# Swapping side chains on a minibinder for ribosomal protein bL25

Our target was bL25, a protein of the large ribosomal subunit, from Clostridia. The site stretched across its strands and neighbouring loops, mixing hydrophobic patches with charged side chains.

The target sequence: MGVLNCNVRTKDCTHAAGKVRRNGKIPGVLYGEKFNNLLFEISELELNREILKEGEHGVKSININGTTHQAIIKEIQKDPVTHKILHIDLENVHEDKTVQAEIPIHFINEEKVSQKGCILQKEKSSVKVQGKVKDLPKYISADLRNLKYGESYRLSNLEVASDITFMEDINTVIATVTGANTNVPLSDEEISDTTEENVEKE

The starting binder, 86 residues long: GRRRFLTREELEELQREFEREEAINRALRIFLRLIDVLDYPIRNEEDLDELLERNPEAREPYDFMREHMSEEDFRRFFEDVFRLFQ

Predicted structure:
């Protein structure tokens, strides 16, 4: 299930993108090197499952005419009222192509923060990078084990083995640890006063 | 891991370079999206001229492609576009 099945379309003057959507499909365009320009459609359910499972970002595997290709979602057009996907733009890519992509951040050891009675505030769920397709990780892990009350986990703290460039400021805050800020801490401890510590975010 | 952090100025320059390299593909993408949502067939150059007259948002990507693509690539792209409506 890691491959999106795309059907090639030709456009008759009587077949608008709206008709594709009424058939439970999402219309889209695919472009890439050498101008292999295609109109395609993809199951709305299949696309939504991929986005839910893996997110909108990163390299996707797509199947067109029985051949699997790598692609990046370049843009998704959504209805501003219903938030349904109206159209999708894909770029076909190969391993050596330099691209910009949003890479999801996976936070590990989050429970260490909660066990101390602190709240983890996640400021970013992904980070923009530039690099060759073959060098792009599927995700970047942010280990919060040693993050203490009042500290921020910054972009500079990410450990990445790949040869990529972060397209964001090194001081960008990824996550911040603050004190418990609710009226409902664990019943056996009165820890409400620990929420007033200033968190350095600048 | 080798650190890949740049100054703000370096990031802005790298972004401009990337956008310059990708500019033709962006224009192609925008143009293809516009014709995909149109309810008007584009089978030949006459239809294309009418599209450009009726849809100002198509002029900018069209002009960019015309200016920056080789004549061969430009012709092939529009032959492919016309073929979509055959």

Every structure and outcome here was a computed prediction, with nothing measured at the bench. Each trial made several swaps in the running best, and residues belong to the binder unless I assign them to the target.

## Trial 1: Arg29Met, Leu38Ala, Asp73Ile, Phe85Arg

These swaps were predicted to be tolerated, leaving the starting design as the running best. In helix 1, Met29 gave up arginine's salt bridges to target Glu75 and Asp89 but still rested against target Tyr31. Ala38 and Arg85 gained hydrogen bonds to target Lys11 and Asp12, respectively, which may have compensated.

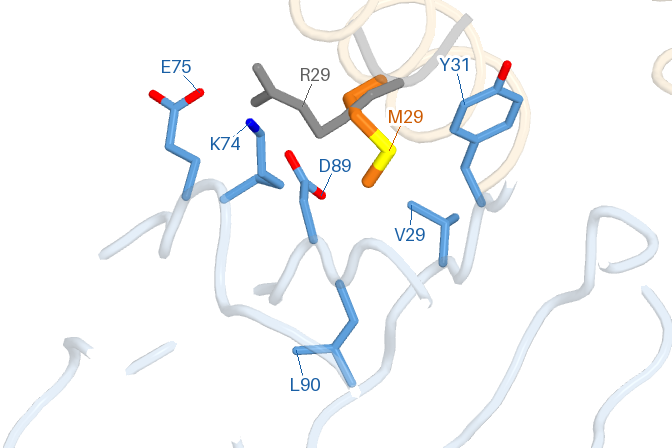
Arg29Met near target Tyr31, Glu75 and Asp89, with the old side chain gray, the new orange and target residues blue. Here and below, any dashes link polar atoms that lie close in one sampled model; the discussion ignores those that don't recur across predictions.

## Trial 2: Gly1Tyr, Val37Asp, Asp73Val, Leu84Thr

Computed binding went down. In helix 4, Thr84 still touched target Leu39 but lost a backbone hydrogen bond to target Lys11, while Asp37 gained a salt bridge to target Arg21. Replacing two hydrophobic residues with polar ones perhaps cost more than that bridge returned.

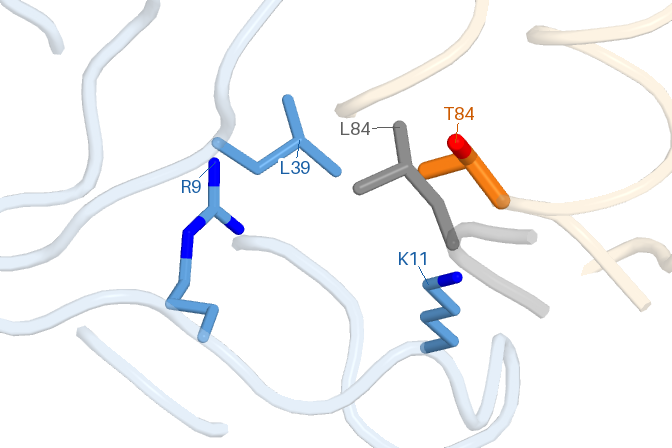
Leu84Thr beside target Arg9, Lys11 and Leu39.

## Trial 3: Arg4Ile, Arg29His, Asp36Gln

This variant scored far below the running best and could not be placed reliably on the target. All three original residues had made salt bridges. Asp36 had paired with target Arg9 and hydrogen-bonded to target His87, in a niche where the longer glutamine might fit poorly.

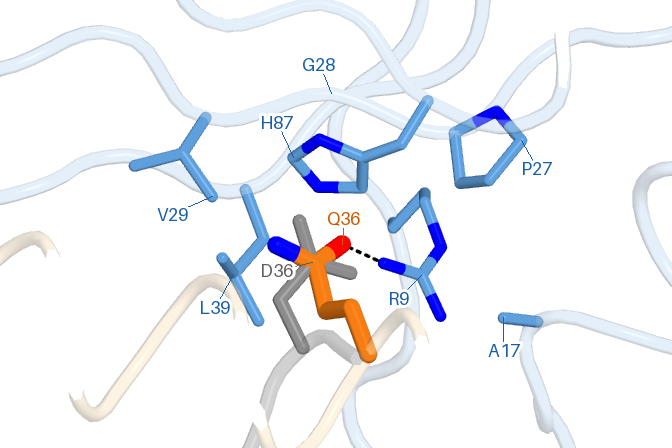
Asp36Gln among target Arg9, Val29 and His87.

## Trial 4: Phe18Met, Leu28Phe, Leu84Val

The predicted effect was negative, and the binder's position became uncertain. Phe18, in helix 1, had lain against target Val99 and Gln100, and Leu84 against target Leu39. Losing the flat ring or shortening the leucine could have loosened that packing.

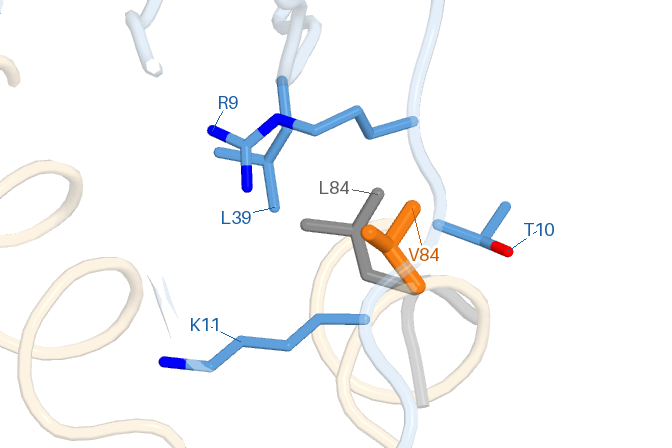
Leu84Val laid onto the earlier pose, near target Lys11 and Leu39.

## Trial 5: Arg3Met, Leu14His, Arg33Tyr, Phe77Leu

Together, these were predicted to be damaging. Met3 found new packing around target Val160 and Phe166, but Tyr33 lost arginine's salt bridges to target Glu75 and Asp89. His14 also let go of target Gln130, and Leu77 of target Asn37. Removing a positive charge beside two acids plausibly contributed.

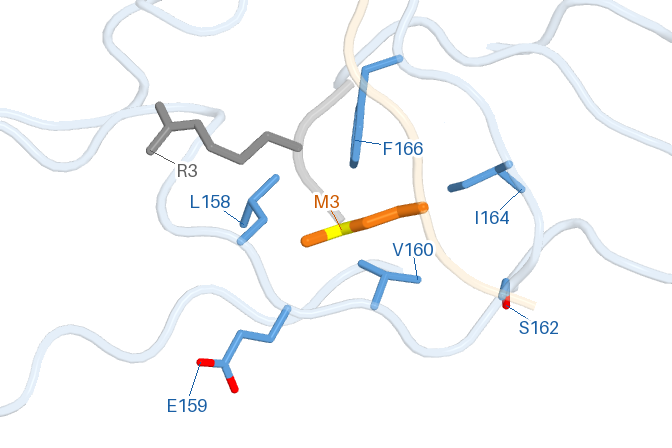
Arg3Met near target Val160 and Phe166, with the old binder laid onto the new pose.

## Trial 6: Arg2Met, Phe18Arg, Met69Gln, Asp73Gly

Computed binding went down sharply, and no dependable complex emerged. Of these four positions, only Phe18 had made substantial contact. A flexible, charged arginine may have replaced its ring poorly, though glycine could also have destabilized helix 4.

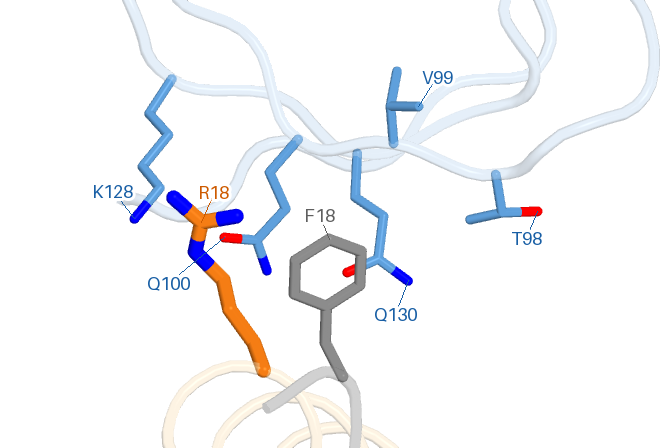
Phe18Arg laid onto the earlier pose, near target Val99, Gln100 and Lys128.

## Trial 7: Gln15Leu, Leu32Val, Leu84Phe

The predicted effect was strongly negative, with the docking left unresolved. Leucine could not supply Gln15's side-chain hydrogen bond to target Gln100. Valine offered less reach toward target Val29 than Leu32 had, and Phe84 added bulk where leucine had met target Leu39. Any of these might have mattered.

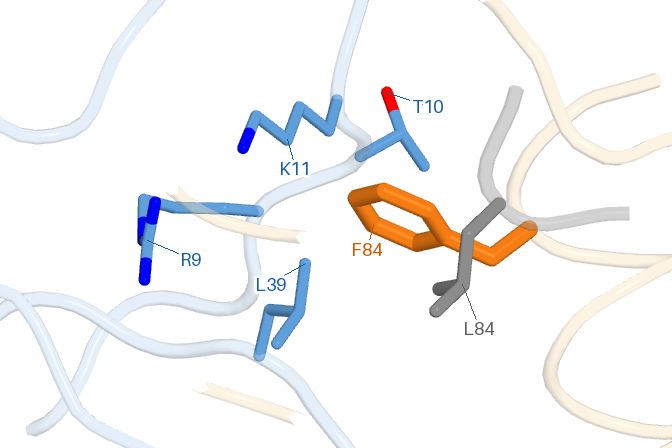
Leu84Phe laid onto the earlier pose, beside target Lys11 and Leu39.

## Trial 8: Phe18Met, Ile35Thr, Val37Thr

This design scored below the running best and lacked a trustworthy placement. Again the ring facing target Val99 and Gln100 was gone. Neither Ile35 nor Val37 had touched the target consistently, so the threonines may have acted through the binder's own fold.

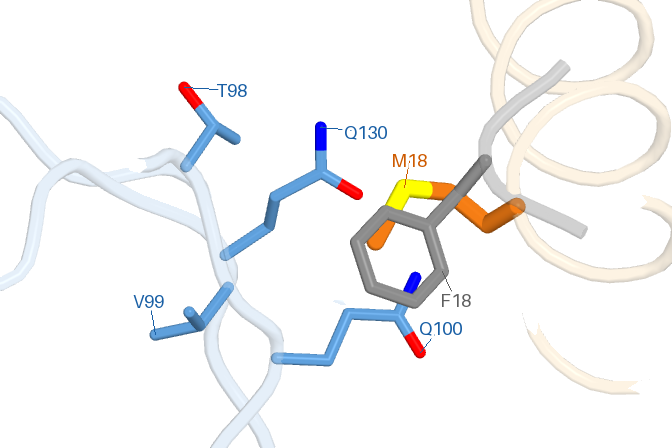
Phe18Met laid onto the earlier pose, near target Val99 and Gln100.

## Trial 9: Arg4Leu, Leu32Gln, Leu38Tyr

Here computed binding went down. In the opening loop, Leu4 kept the backbone hydrogen bond to target Phe166 but lost the salt bridge to target Asp163. Gln32 only grazed target Val29, where leucine had packed, suggesting that this patch preferred a hydrophobic partner.

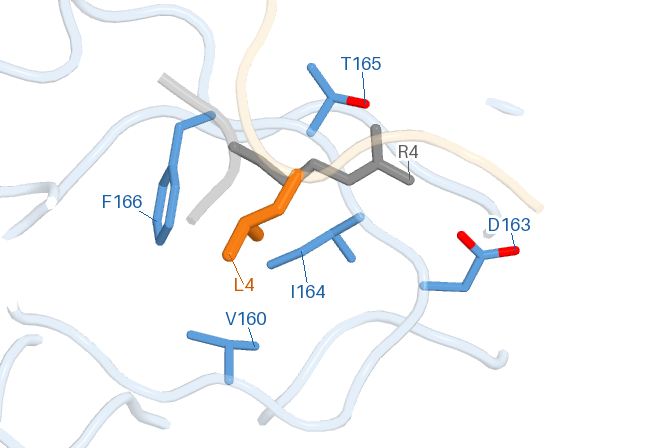
Arg4Leu beside target Asp163, Ile164 and Phe166.

## Trial 10: Gln15Asn, Arg33Lys, Val37Ala, Arg76Lys

These swaps were predicted to be tolerated, scoring about level, and were not kept. Asn15 preserved the hydrogen bond to target Gln100, and Lys33 both salt bridges to target Glu75 and Asp89. At those two positions, chemistry seemed to matter more than exact length.

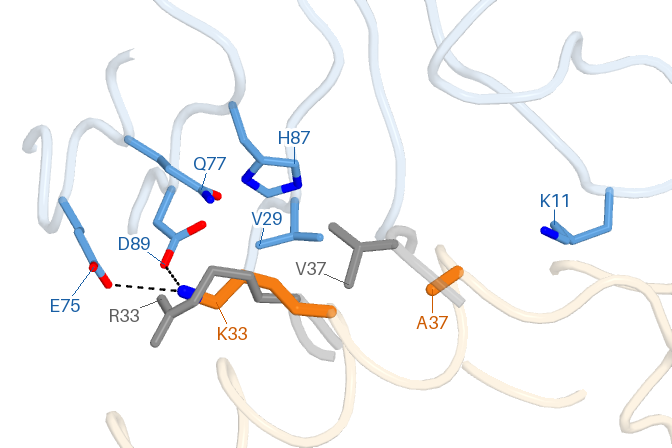
Arg33Lys and Val37Ala near target Glu75, His87 and Asp89.

## Trial 11: Arg2His, Gln15Val, Arg29Lys, Arg33Tyr

This combination was predicted to be severely damaging, and its new contacts could not be read reliably. Lys29 conserved a charge, but Tyr33 removed one facing target Glu75 and Asp89, and Val15 removed the amide that had met target Gln100. Those losses may have compounded.

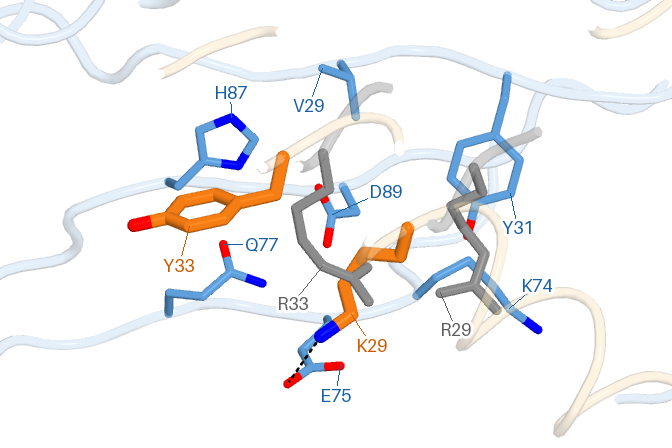
Arg29Lys and Arg33Tyr near target Tyr31, Glu75 and Asp89.

## Trial 12: Arg4Phe, Leu14Tyr, Arg33Phe, Asp36Glu

The variant scored far below the running best, with no convincing arrangement on the target. Aromatic rings replaced two salt-bridging arginines and the leucine against target Met167. Glu36 retained the charge that had paired with target Arg9, but on a longer arm. No single cause could be separated.

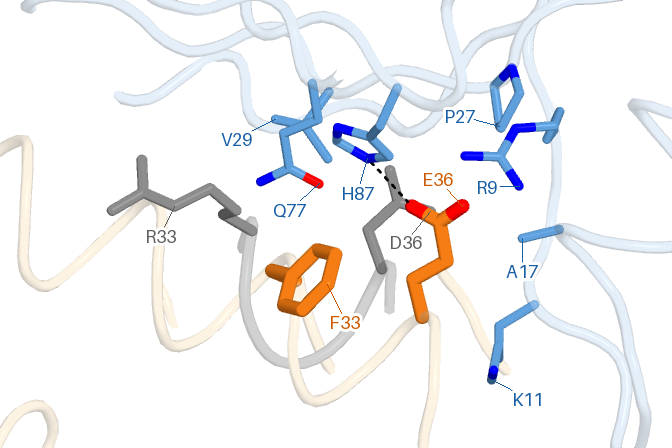
Asp36Glu and Arg33Phe near target Arg9, Gln77 and His87.

## Trial 13: Arg2Glu, Asp36Val, Phe77Ile

Computed binding went down steeply, leaving the pose in doubt. Valine had no polar group to continue Asp36's interactions with target Arg9 and His87, a plausible cost. Glu2 might also have been repelled by target Asp163, which arginine had brushed.

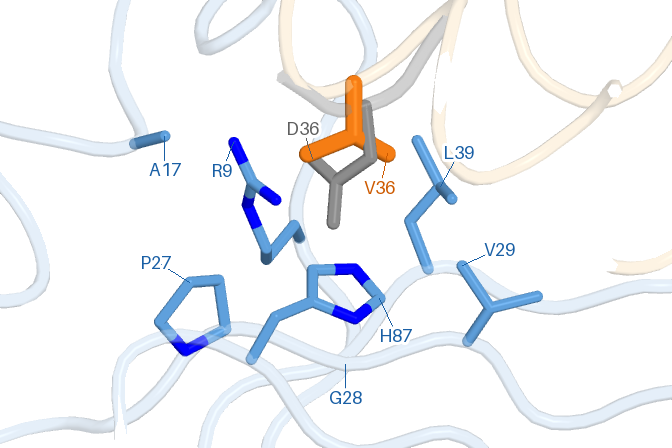
Asp36Val among target Arg9, Val29 and His87.

## Trial 14: Arg4Lys, Phe18Trp, Asp36Asn

These swaps were predicted to be advantageous, and all three entered the new running best. Asn36 traded the salt bridge for hydrogen bonds to target Arg9, kept its bond to target His87 and added one to the backbone of target Gly28. Unlike aspartate, its amide could both donate and accept, which probably suited this niche.

Lys4 exchanged the bridge to target Asp163 for hydrogen bonds to the backbone of target Val160 and Ser162, while Trp18 kept a ring against target Gln100. The credit belonged to the set.

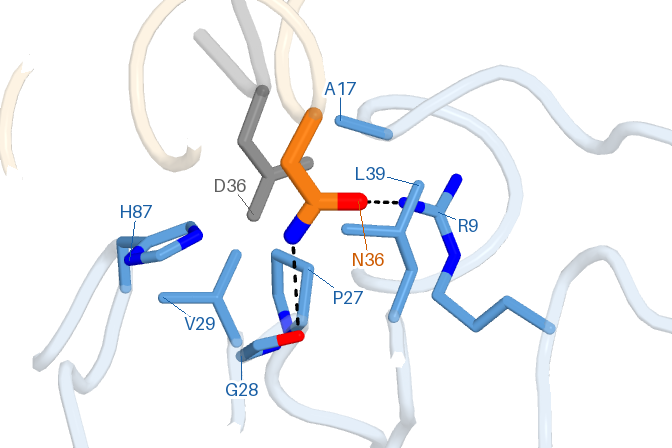
Asp36Asn among target Arg9, Gly28 and His87.

## Trial 15: Gln15Leu, Arg29Pro, Asp80Glu

Against the new running best, the predicted effect was strongly negative, with no settled placement. By now Arg29 had been bridging to target Glu91, and Asp80 hydrogen-bonding to target Asn37. Proline may have disrupted helix 1, and Leu15 again removed a polar partner for target Gln100.

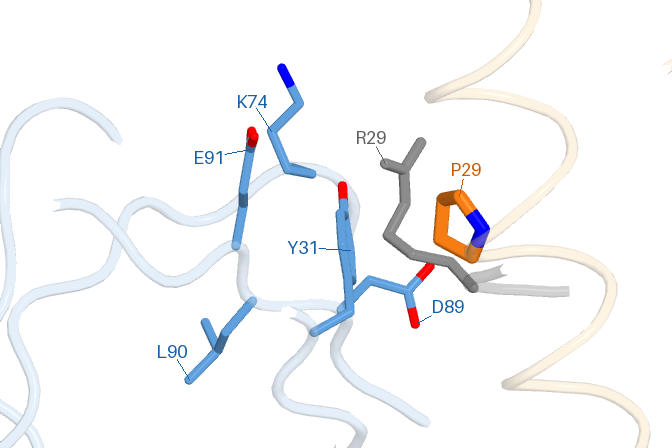
Arg29Pro near target Tyr31, Lys74 and Glu91.

## Trial 16: Leu11Ile, Trp18Leu, Asp73Asn

This design scored far below the running best. Ile11 kept contact with target Met167 but lost target Glu168, and Lys4 lost its bonds to target Val160 and Ser162. Leu18 still touched target Gln100, and Asn73 target Phe35. The missing ring may have mattered, but these contacts did not fully explain so large a fall.

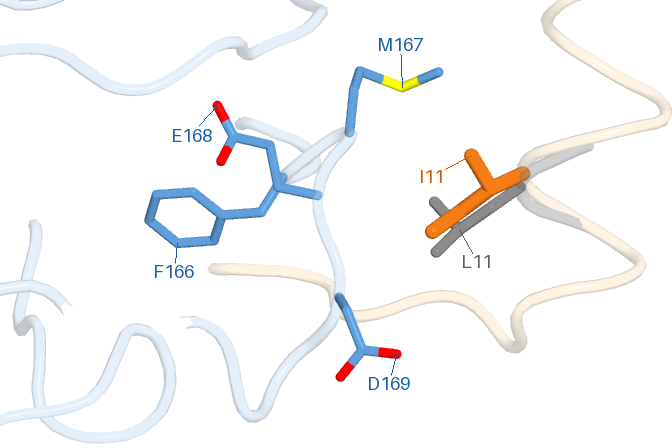
Leu11Ile beside target Met167, Glu168 and Asp169.

## Trial 17: Leu11Arg, Val37Leu, Leu84Ile, Gln86Asn

Computed binding went up, and all four swaps were carried forward. In helix 1, Arg11 preserved leucine's packing against target Met167 and Glu168 and added a salt bridge to target Asp169. A long stem with a positive tip seemed suited to that acidic loop, though its contribution was not isolated. Leu37 stayed against target His87, Ile84 touched target Asn37 as well as Leu39, and Asn86 made no lasting contact.

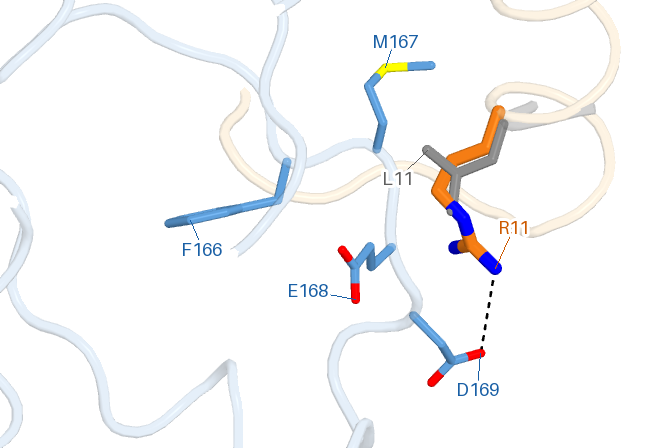
Leu11Arg beside target Met167, Glu168 and Asp169.

## The final design and what the target wanted

The overall best combined Arg4Lys, Leu11Arg, Phe18Trp, Asp36Asn, Val37Leu, Leu84Ile and Gln86Asn, and its predicted binding was far above the start's.

Its sequence: GRRKFLTREEREELQREWEREEAINRALRIFLRLINLLDYPIRNEEDLDELLERNPEAREPYDFMREHMSEEDFRRFFEDVFRIFN

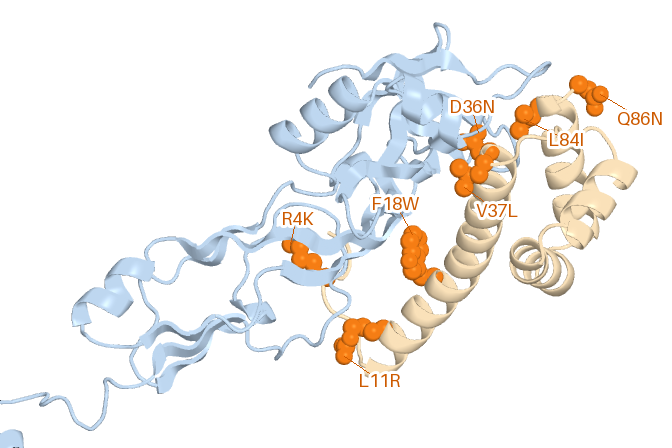
The final complex, with the target pale blue, the binder pale orange and changed side chains as orange spheres.

So what did the predictions favor? Because swaps always came in groups, these lessons remain inferences. Helix 1 carried most of the interface. It did best with arginine at 11 near target Asp169, an amide at 15 and an aromatic ring at 18 against target Gln100, and leucine at 32 on target Val29. The predictions also favored a positive charge at 33 for target Glu75 and Asp89, and a short polar residue at 36, asparagine in the best design, between target Arg9 and His87.

On the flanks, the favored designs had a basic residue at 4, whose backbone paired with target Phe166, the unvaried Phe5 packed beside it, and leucine or isoleucine at 84 on target Leu39. The swaps to avoid were those seen only in lower-scoring designs, especially removing the ring at 18, making 15 hydrophobic, putting an aromatic at 33, lengthening 36 or making it nonpolar, and placing proline within helix 1.